Designing a minibinder against a Sphingobium GGDEF domain protein

The surface this binder covers is a largely helical stretch near the end of the target sequence, where nonpolar side chains lie among polar and charged ones. The target is a GGDEF domain protein from Sphingobium, possibly just one domain of it.

Target sequence: MRQRPPADESGHAIVDFLDEHRLPHSPENYGFAHTYFEGADEAHFMAVANLIDGGYRLRQEDVRAISAPADLHGTATTIGELSTEVMHIIGATAQEANAFVKTLTLTAAELVSADGSIHSAVARMVSVA

Starting binder: SPEMEEELAEQYAKVVDALKRGDPEKAREELEKLVKLLEELAESADSEEEKEALLRFIEKMEEAFEETAEKVEKILERLRR

Predicted starting complex, target first:
């Protein structure tokens, strides 16, 4: 469930959000995150939410794609619809990648019955993701 | 060795990152490099049991990867028009 933070907490949440996604604290990115947490722009909110639900880490190009101005009314509406579908698809691929990581982590645990440095190397490898 | 462990972790991260970004062909390229590193590690195994366990891990990793890559490819087909 997505929550709207109180106004006096919005700035803290925004900075944490940008740091989580490794986005610079620029005016562009701050405004992007502010719009998301404010939630008044439903299309913007859903585009961001659908993307990050899959575990996807936002990039600067994603911010620009979602933040595209609506001054081209018909084009902006069509772009918004395509961006939402693309972001949902990217979230779904991230979820599959996370499933792969889970499978390998479990498979590496089966290797635990073998002693030596190979077990340690594989266990460390799978822990990276 | 610490150098090998770091190299394995870096290569694995490249495979996962490519899958997360919806690029299964790039992920497959990076997986091949990871397999080579793991095969090198298997040749340095202290025992035949340890070597065989790692080779089974590699096989299971490749199987899991192909299942994942197929699912990612099906998801990407939704972008076709």
């Amino acid at each position: 469930m997505r929550q709207r933070p109180p106004a006096d907490e919005s700035g803290h949440a925004i900075v944490d959000f940008l740091d989580e996604h490794r986005l610079p604290h620029s005016p562009e990115n701050y405004g992007f995150a502010h719009t998301y947490f404010e939630g008044a722009d439903e299309a913007h909110f859903m585009a961001v939410a659908n993307l990050i639900d899959g575990g996807y880490r936002l990039r600067q190009e994603d911010v620009r794609a979602i933040s595209a101005p609506a001054d081209l009314h018909g084009t902006a509406t069509t772009i918004g619809e395509l961006s939402t579908e693309v972001m949902h698809i990217i979230g779904a691929t991230a979820q599959e990648a996370n499933a792969f990581v889970k499978t390998l982590t479990l498979t590496a645990a089966e290797l635990v019955s073998a002693d030596g440095s190979i077990h340690s190397a594989v266990a460390r490898m799978v822990s990276v993701a | 060795s610490p150098e090998m462990e770091e190299e394995l972790a870096e290569q694995y991260a490249k495979v996962v990152d490519a899958l997360k970004r919806g690029d299964p062909e790039k992920a497959r390229e990076e997986l091949e490099k990871l397999v080579k590193l793991l095969e090198e590690l298997a040749e340095s195994a202290d025992s035949e049991e340890e070597k065989e366990a790692l080779l089974r891990f590699i096989e299971k990793m490749e199987e899991a990867f192909e299942e994942t890559a197929e699912k990612v490819e099906k998801i990407l087909e939704r972008l076709r028009r």

The binder has three helices and 81 residues, so every residue numbered above 81 belongs to the target. All structures and changes in binding here come from prediction, not measurement. Each variant carries one or more swaps in the binder and is compared with the reference, the best design so far.

1. Ala53 grazes target Leu111, and Ala64 rests on Phe100. What does enlarging both third-helix residues with Ala53Leu/Ala64Val do? Prediction: Computed binding is about the same, and the starting design remains the reference. Leu53 settles against Leu111 and Val64 also reaches Thr103, so added contact need not bring a gain.

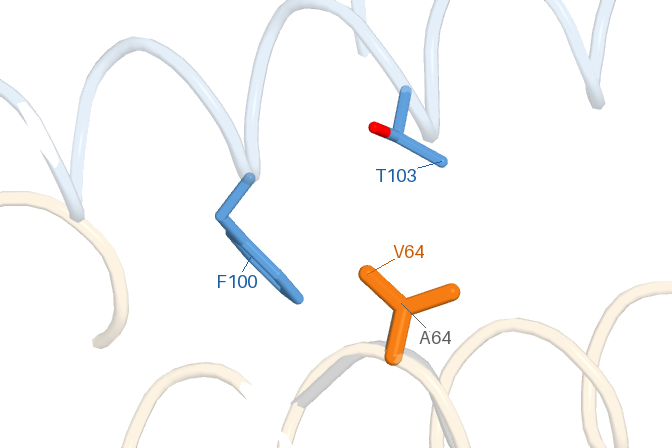
Ala64Val near target Phe100 and Thr103 (blue), with the old side chain (gray) overlaid on the pose of the new one (orange). Here and below, any dashes link polar atoms that lie close in one sampled model; the discussion ignores those that don't recur across predictions.

2. Glu5 lies against target Ala121 and forms a salt bridge with Arg124, Leu34 meets Met125, and Ala53 skims Leu111. How does Glu5Pro/Leu34Phe/Ala53Leu fare? Prediction: Computed binding goes down sharply, and the binder cannot be placed reliably. Leu53 is tolerated in variant 1, so suspicion falls on proline, which can disrupt a helix, or on the bulk of Phe34.

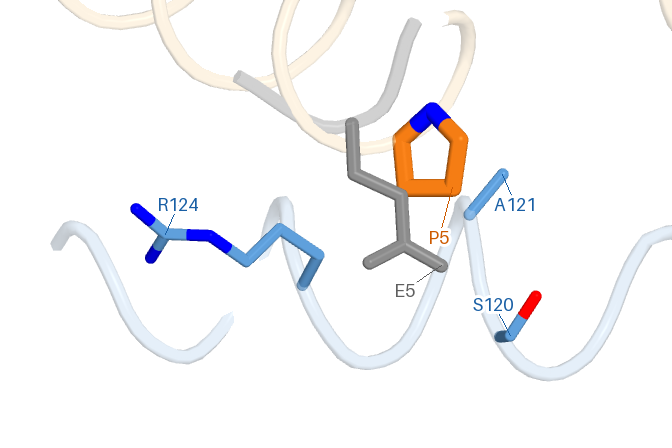
Glu5Pro with target Ser120, Ala121 and Arg124.

3. Leu38 only brushes target Val122 and Met125, while Ile75 sits against Ile89, Ala92 and Thr93. What follows from Leu38Tyr/Ile75Leu? Prediction: The pair is expected to hurt and is dropped. No dependable model of the complex emerges. Tyrosine may crowd its neighbors, or leucine may fit less well than isoleucine.

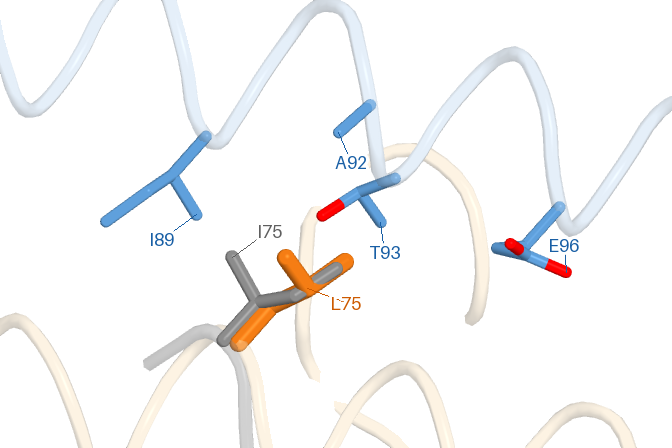
Ile75Leu with target Ile89, Ala92, Thr93 and Glu96.

4. On the first helix, Ala13 just reaches target Val128, while Lys20 lies on Ala97 and makes a backbone hydrogen bond to Thr93. Does Ala13Leu/Lys20Arg change anything? Prediction: Computed binding goes up, and this becomes the reference. Leu13 covers Val128 and Ala129. Arg20 keeps the lysine's contacts and adds hydrogen bonds to Asn98 and the backbone of Ala129, while binder Val16 picks up Phe100. Both the larger nonpolar surface and arginine's reach plausibly contribute.

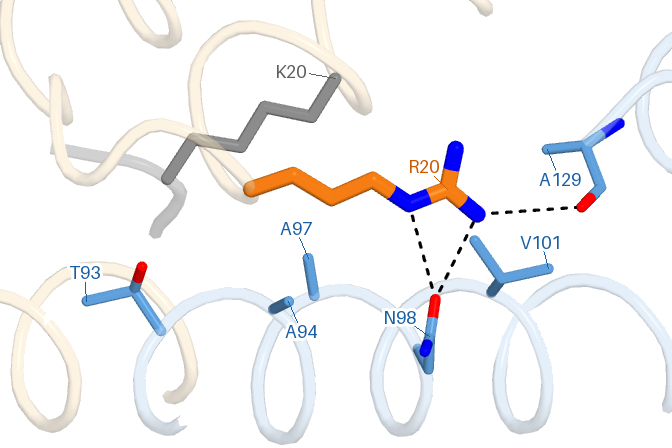
Lys20Arg with target Thr93, Ala97, Asn98 and Ala129.

5. Val72, on the third helix, touches target Thr93, whereas Asp23 in a loop and Arg80 near the binder's end have no lasting target partner. What comes of Asp23Asn/Val72Ile/Arg80Asn? Prediction: The set is expected to help, and all three swaps are carried forward. Ile72 spans Thr93 and Glu96, and binder Arg78 meets Ile89, although Val16 loses Phe100, and Arg20 and Ile75 lose Thr93. The asparagines stay off the target, making the larger isoleucine a plausible but unproven cause.

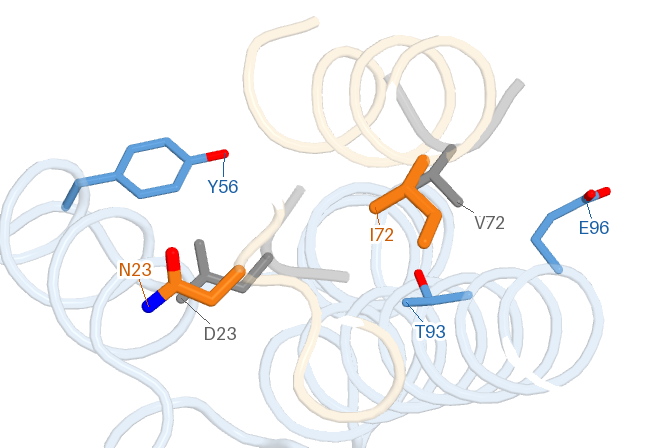
Val72Ile and Asp23Asn, with target residues including Thr93 and Glu96.

6. Tyr12 nestles among target Leu104, Met125, Val126 and Ala129, and Leu13 covers Val128 and Ala129. Which way does Tyr12Phe/Leu13Ala move things? Prediction: Computed binding goes down, so the reference stands. Phe12 trades Ala129 for Phe100 and Val101, and Ala13 loses hold of the target. The missing leucine contacts, the missing tyrosine hydroxyl or both could be responsible.

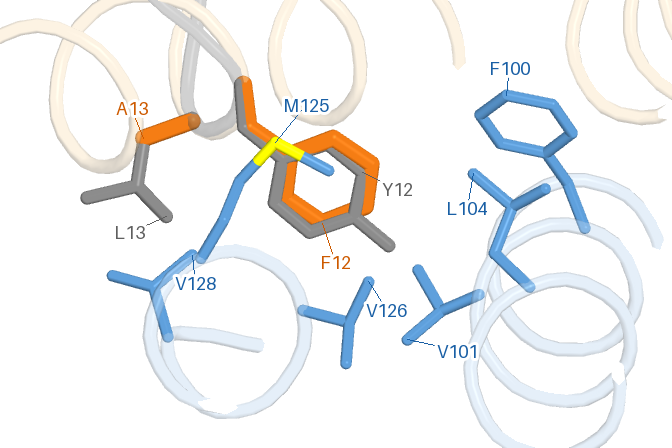
Overlay of Tyr12Phe/Leu13Ala with target Phe100, Val101, Leu104, Met125, Val126 and Val128.

7. Arg81, the binder's last residue, has no stable contact with the target. Does Arg81Ser matter? Prediction: Computed binding holds level, and the swap is not kept. Serine also stays clear of the target, which probably explains why the lost charge counts for little.

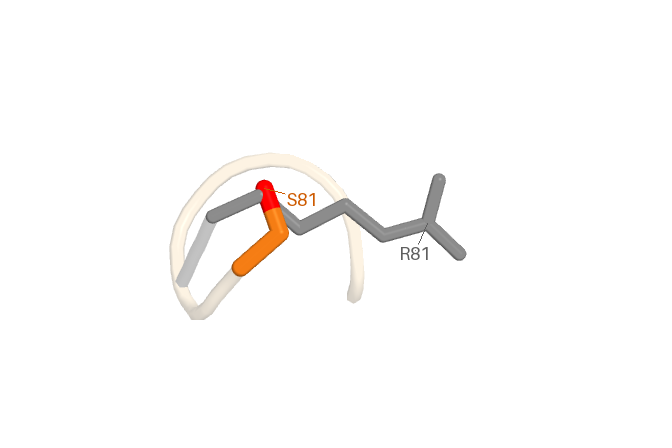
Overlay of Arg81Ser, with no target residue near enough to draw.

8. Phe57, on the third helix, presses against target Leu104, Thr107, Ala108, Leu111, Val122 and Met125. What happens with Phe57Leu? Prediction: This swap is expected to help, and it joins the reference. Leu57 retains only Leu104, Thr107 and Ala108. Elsewhere, binder Glu5 gains a hydrogen bond to Ser120 and Leu41 reaches Ala121, while Lys60 loses a salt bridge with Glu110. The smaller side chain may let the binder settle more comfortably against the target helix bearing Ser120 and Ala121.

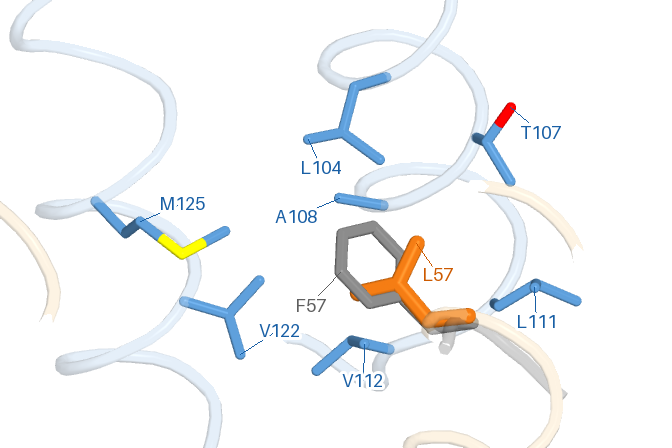
Phe57Leu with target Leu104, Thr107, Ala108, Leu111, Val122 and Met125.

9. Glu6 makes glancing contact with target Arg124, and Lys71 lies along Glu96. How do the charge changes in Glu6Arg/Lys71Ala play out? Prediction: Little difference is expected, and the reference stays. Arg6 still only grazes Arg124 and Ala71 still touches Glu96, though Ile75 slips off Thr93, a contact the reference has regained. Neither pairing of opposite charges appears essential.

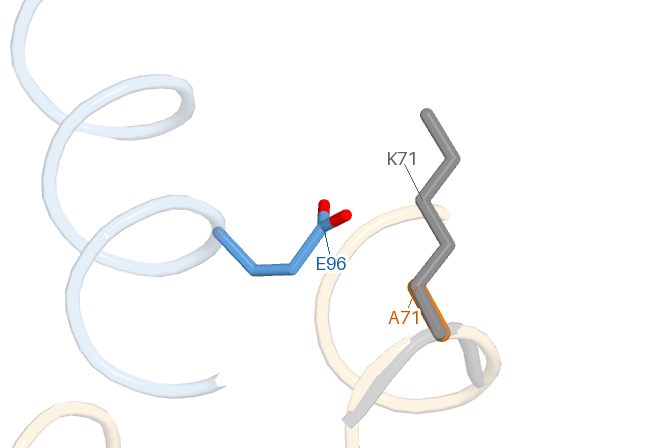
Lys71Ala with target Glu96.

10. Leu8 touches target Met125, while Glu50 rests on the target loop at Gly116 and Ser117, hydrogen bonding to the serine. What does Leu8Ile/Glu50Gln bring? Prediction: Computed binding hardly moves, and neither swap is adopted. Both new residues keep those contacts, while binder Leu38 gains Met125 and Leu57 gains Val122. Glutamine hydrogen bonds as glutamate does, suggesting that the charge is dispensable here.

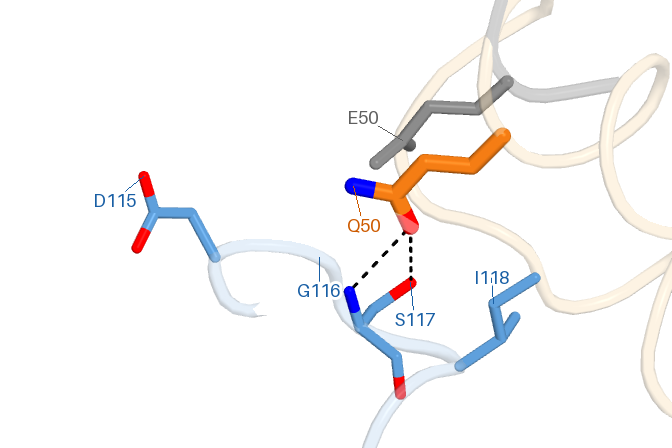
Glu50Gln with target Asp115, Gly116, Ser117 and Ile118.

11. Leu79, late in the third helix, leans on target Ile89. What if Leu79Lys puts a charge there? Prediction: Computed binding is essentially unchanged, and Leu79 stays. Lys79 has no lasting target contact, so this edge of the interface seems to contribute little.

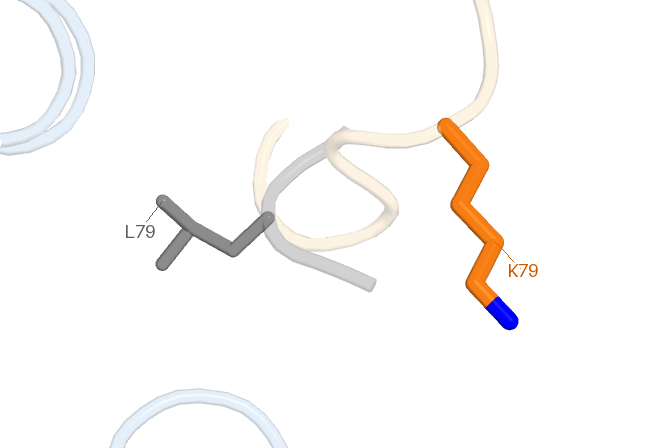
Overlay of Leu79Lys, with no target residue within drawing range.

12. Leu8 meets target Met125, and Arg20 lies over Ala97 while hydrogen bonding to Asn98 and the Ala129 backbone. What is the effect of Leu8Trp/Arg20Trp? Prediction: The pair is expected to hurt badly, and the model offers no trustworthy placement. Tryptophan cannot reproduce arginine's spread of hydrogen bonds and may be too large at either site.

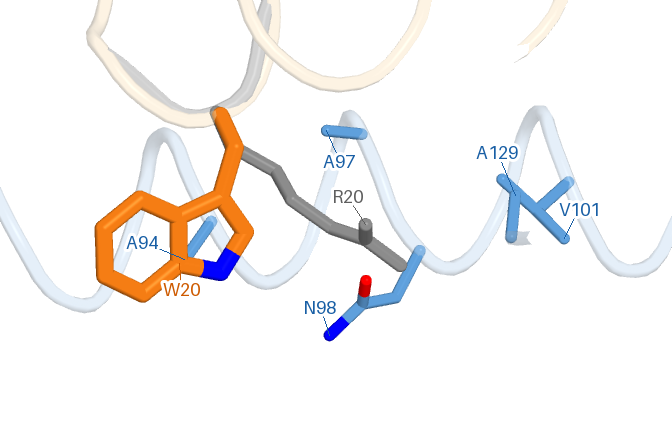
Arg20Trp laid onto the reference pose, with target Ala97, Asn98, Val101 and Ala129.

13. Glu5 touches target Ser120 and Ala121, hydrogen bonding to the serine, and Glu6 skims Arg124. Where does Glu5His/Glu6Gln lead? Prediction: No real shift in binding is expected, and the reference holds. His5 touches the same residues without the hydrogen bond, Gln6 is off the target, and Ile75 loses Thr93. The bond to Ser120 therefore looks optional, and is unlikely to explain variant 8 alone.

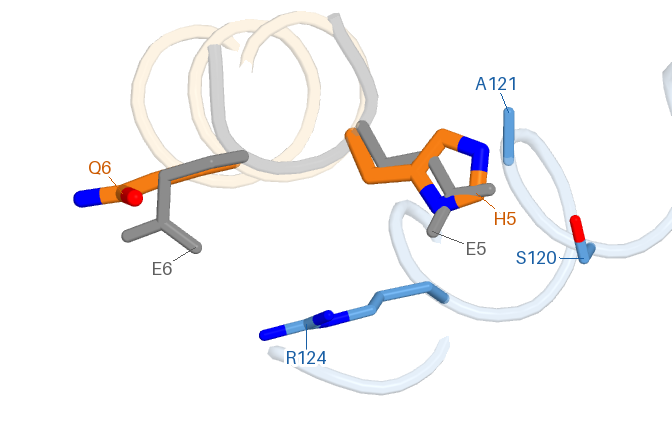
Glu5His/Glu6Gln with target Ser120, Ala121 and Arg124.

14. Along the first helix, Tyr12 contacts target Leu104, Met125, Val126 and Ala129; Val16 contacts Val101 and Ala129; and Leu19 contacts Ala97 and Phe100. How does Tyr12Trp/Val16Ser/Leu19Val compare? Prediction: Computed binding goes down steeply, with no reliable bound structure to inspect. Making one residue bigger, one polar and one shorter probably spoils a matched nonpolar face, though their shares cannot be separated.

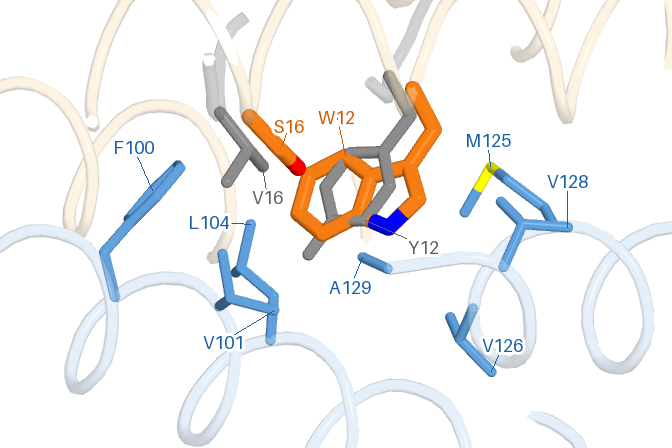
Tyr12Trp and Val16Ser with target Phe100, Val101, Leu104, Met125, Val126 and Ala129.

15. Tyr12 bridges from target Leu104 to Met125, Val126 and Ala129. What does Tyr12Val do by itself? Prediction: It is expected to hurt greatly and is discarded. Val12 reaches only Met125 and Ala129. Binder Leu13 and Val16 lose Ala129 and Leu57 loses Leu104, although Glu50 gains Ile118 and Ala64 gains Thr103. The aromatic ring apparently fills a space between the target's helices and keeps its neighbors seated.

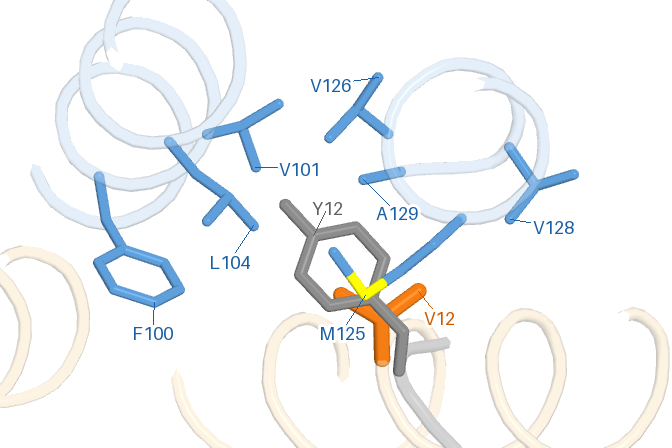
Tyr12Val with target Leu104, Met125, Val126 and Ala129.

16. Leu8 rests on target Met125, and binder Arg56 on Leu111. Does Leu8Ile/Arg56Lys tip the balance? Prediction: Computed binding stays about where it is, as does the reference. Both contacts survive, while Glu6 closes on Arg124 and Leu38 on Met125. Similar side chains seem able to do the same jobs here.

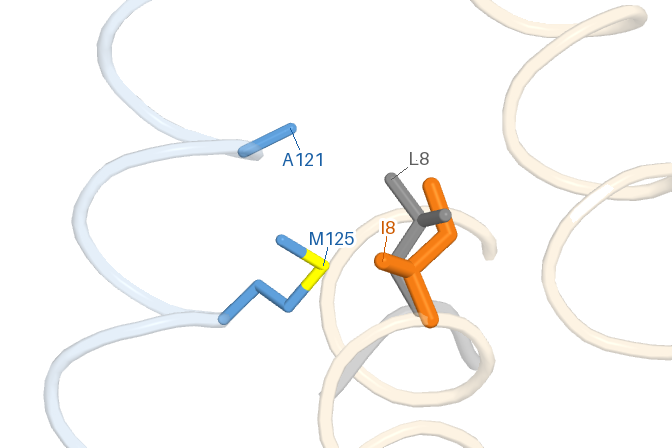
Leu8Ile with target Ala121 and Met125.

17. Glu50 holds the target loop at Gly116 and Ser117, and Leu57 touches Leu104, Thr107 and Ala108. What results from Glu50Gln/Leu57Phe? Prediction: Computed binding goes down, and the pair is set aside. Gln50 now hydrogen bonds to the Asp115 backbone instead, and Phe57 regains Leu111, Val122 and Met125. Salt bridges return from Glu5 to Arg124 and from Lys60 to Glu110, but Glu5 leaves Ser120 and Leu41 leaves Ala121. Since Gln50 is tolerated in variant 10 and these shifts largely reverse variant 8, phenylalanine is the likely cause.

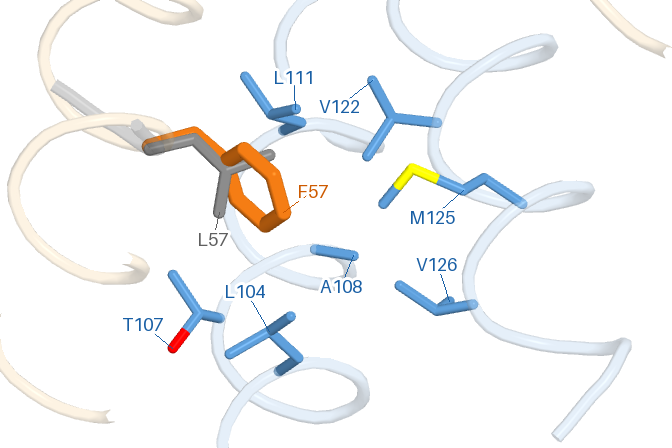
Leu57Phe with target Leu104, Thr107, Ala108, Leu111, Val122 and Met125.

18. Thr68, on the third helix, sits against target Glu96 and Phe100. How does the more nonpolar Thr68Ile do? Prediction: It is expected neither to help nor to hurt, and is not kept. Ile68 has the same partners, while Ile75 loses Thr93. Either branched side chain appears to serve.

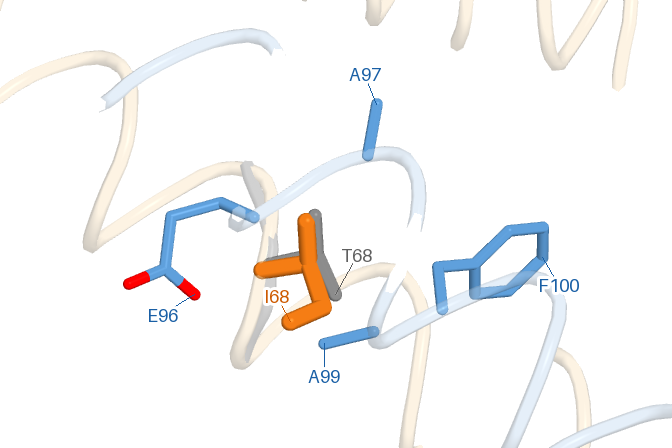
Thr68Ile with target Glu96, Ala97, Ala99 and Phe100.

The best design overall is variant 8, which carries Ala13Leu/Lys20Arg/Asp23Asn/Phe57Leu/Val72Ile/Arg80Asn. Its modelled interface is confident, and its computed binding is far above that of the start.

Final binder: SPEMEEELAEQYLKVVDALRRGNPEKAREELEKLVKLLEELAESADSEEEKEALLRLIEKMEEAFEETAEKIEKILERLNR

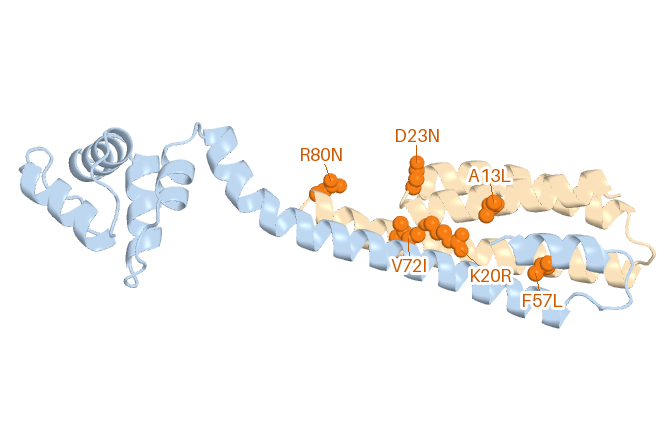
The whole final complex, with the target pale blue, the binder pale orange and the side chains that differ from the start as orange spheres.

For this target, the predictions favor a nonpolar binder face fitted around Phe100, Leu104 and Met125. On the first helix, they favor tyrosine at position 12, supported by aliphatic Leu13, Val16 and Leu19, with arginine at 20 to hydrogen bond to target Asn98 and Ala129. On the third helix, they prefer leucine to phenylalanine at 57, even though the ring touches more of the target. Binder Met61, Ala64 and Phe65 cover Phe100, and Ile72 extends the face to Thr93 and Glu96. Of these, only positions 12 and 57 are tested alone, and 61 and 65 are never varied.

The predictions are more permissive at positions 5, 6, 50, 71, 79 and 81, where charges can change with little effect. They argue against shrinking position 12 to valine or restoring the ring at 57. Less certainly, because the swaps come in groups, they disfavor proline in the first helix, a polar residue at 16, and bulky aromatics at 8, 20, 34 or 38. Computed binding here seems to depend more on how well the side chains fit than on how much they touch.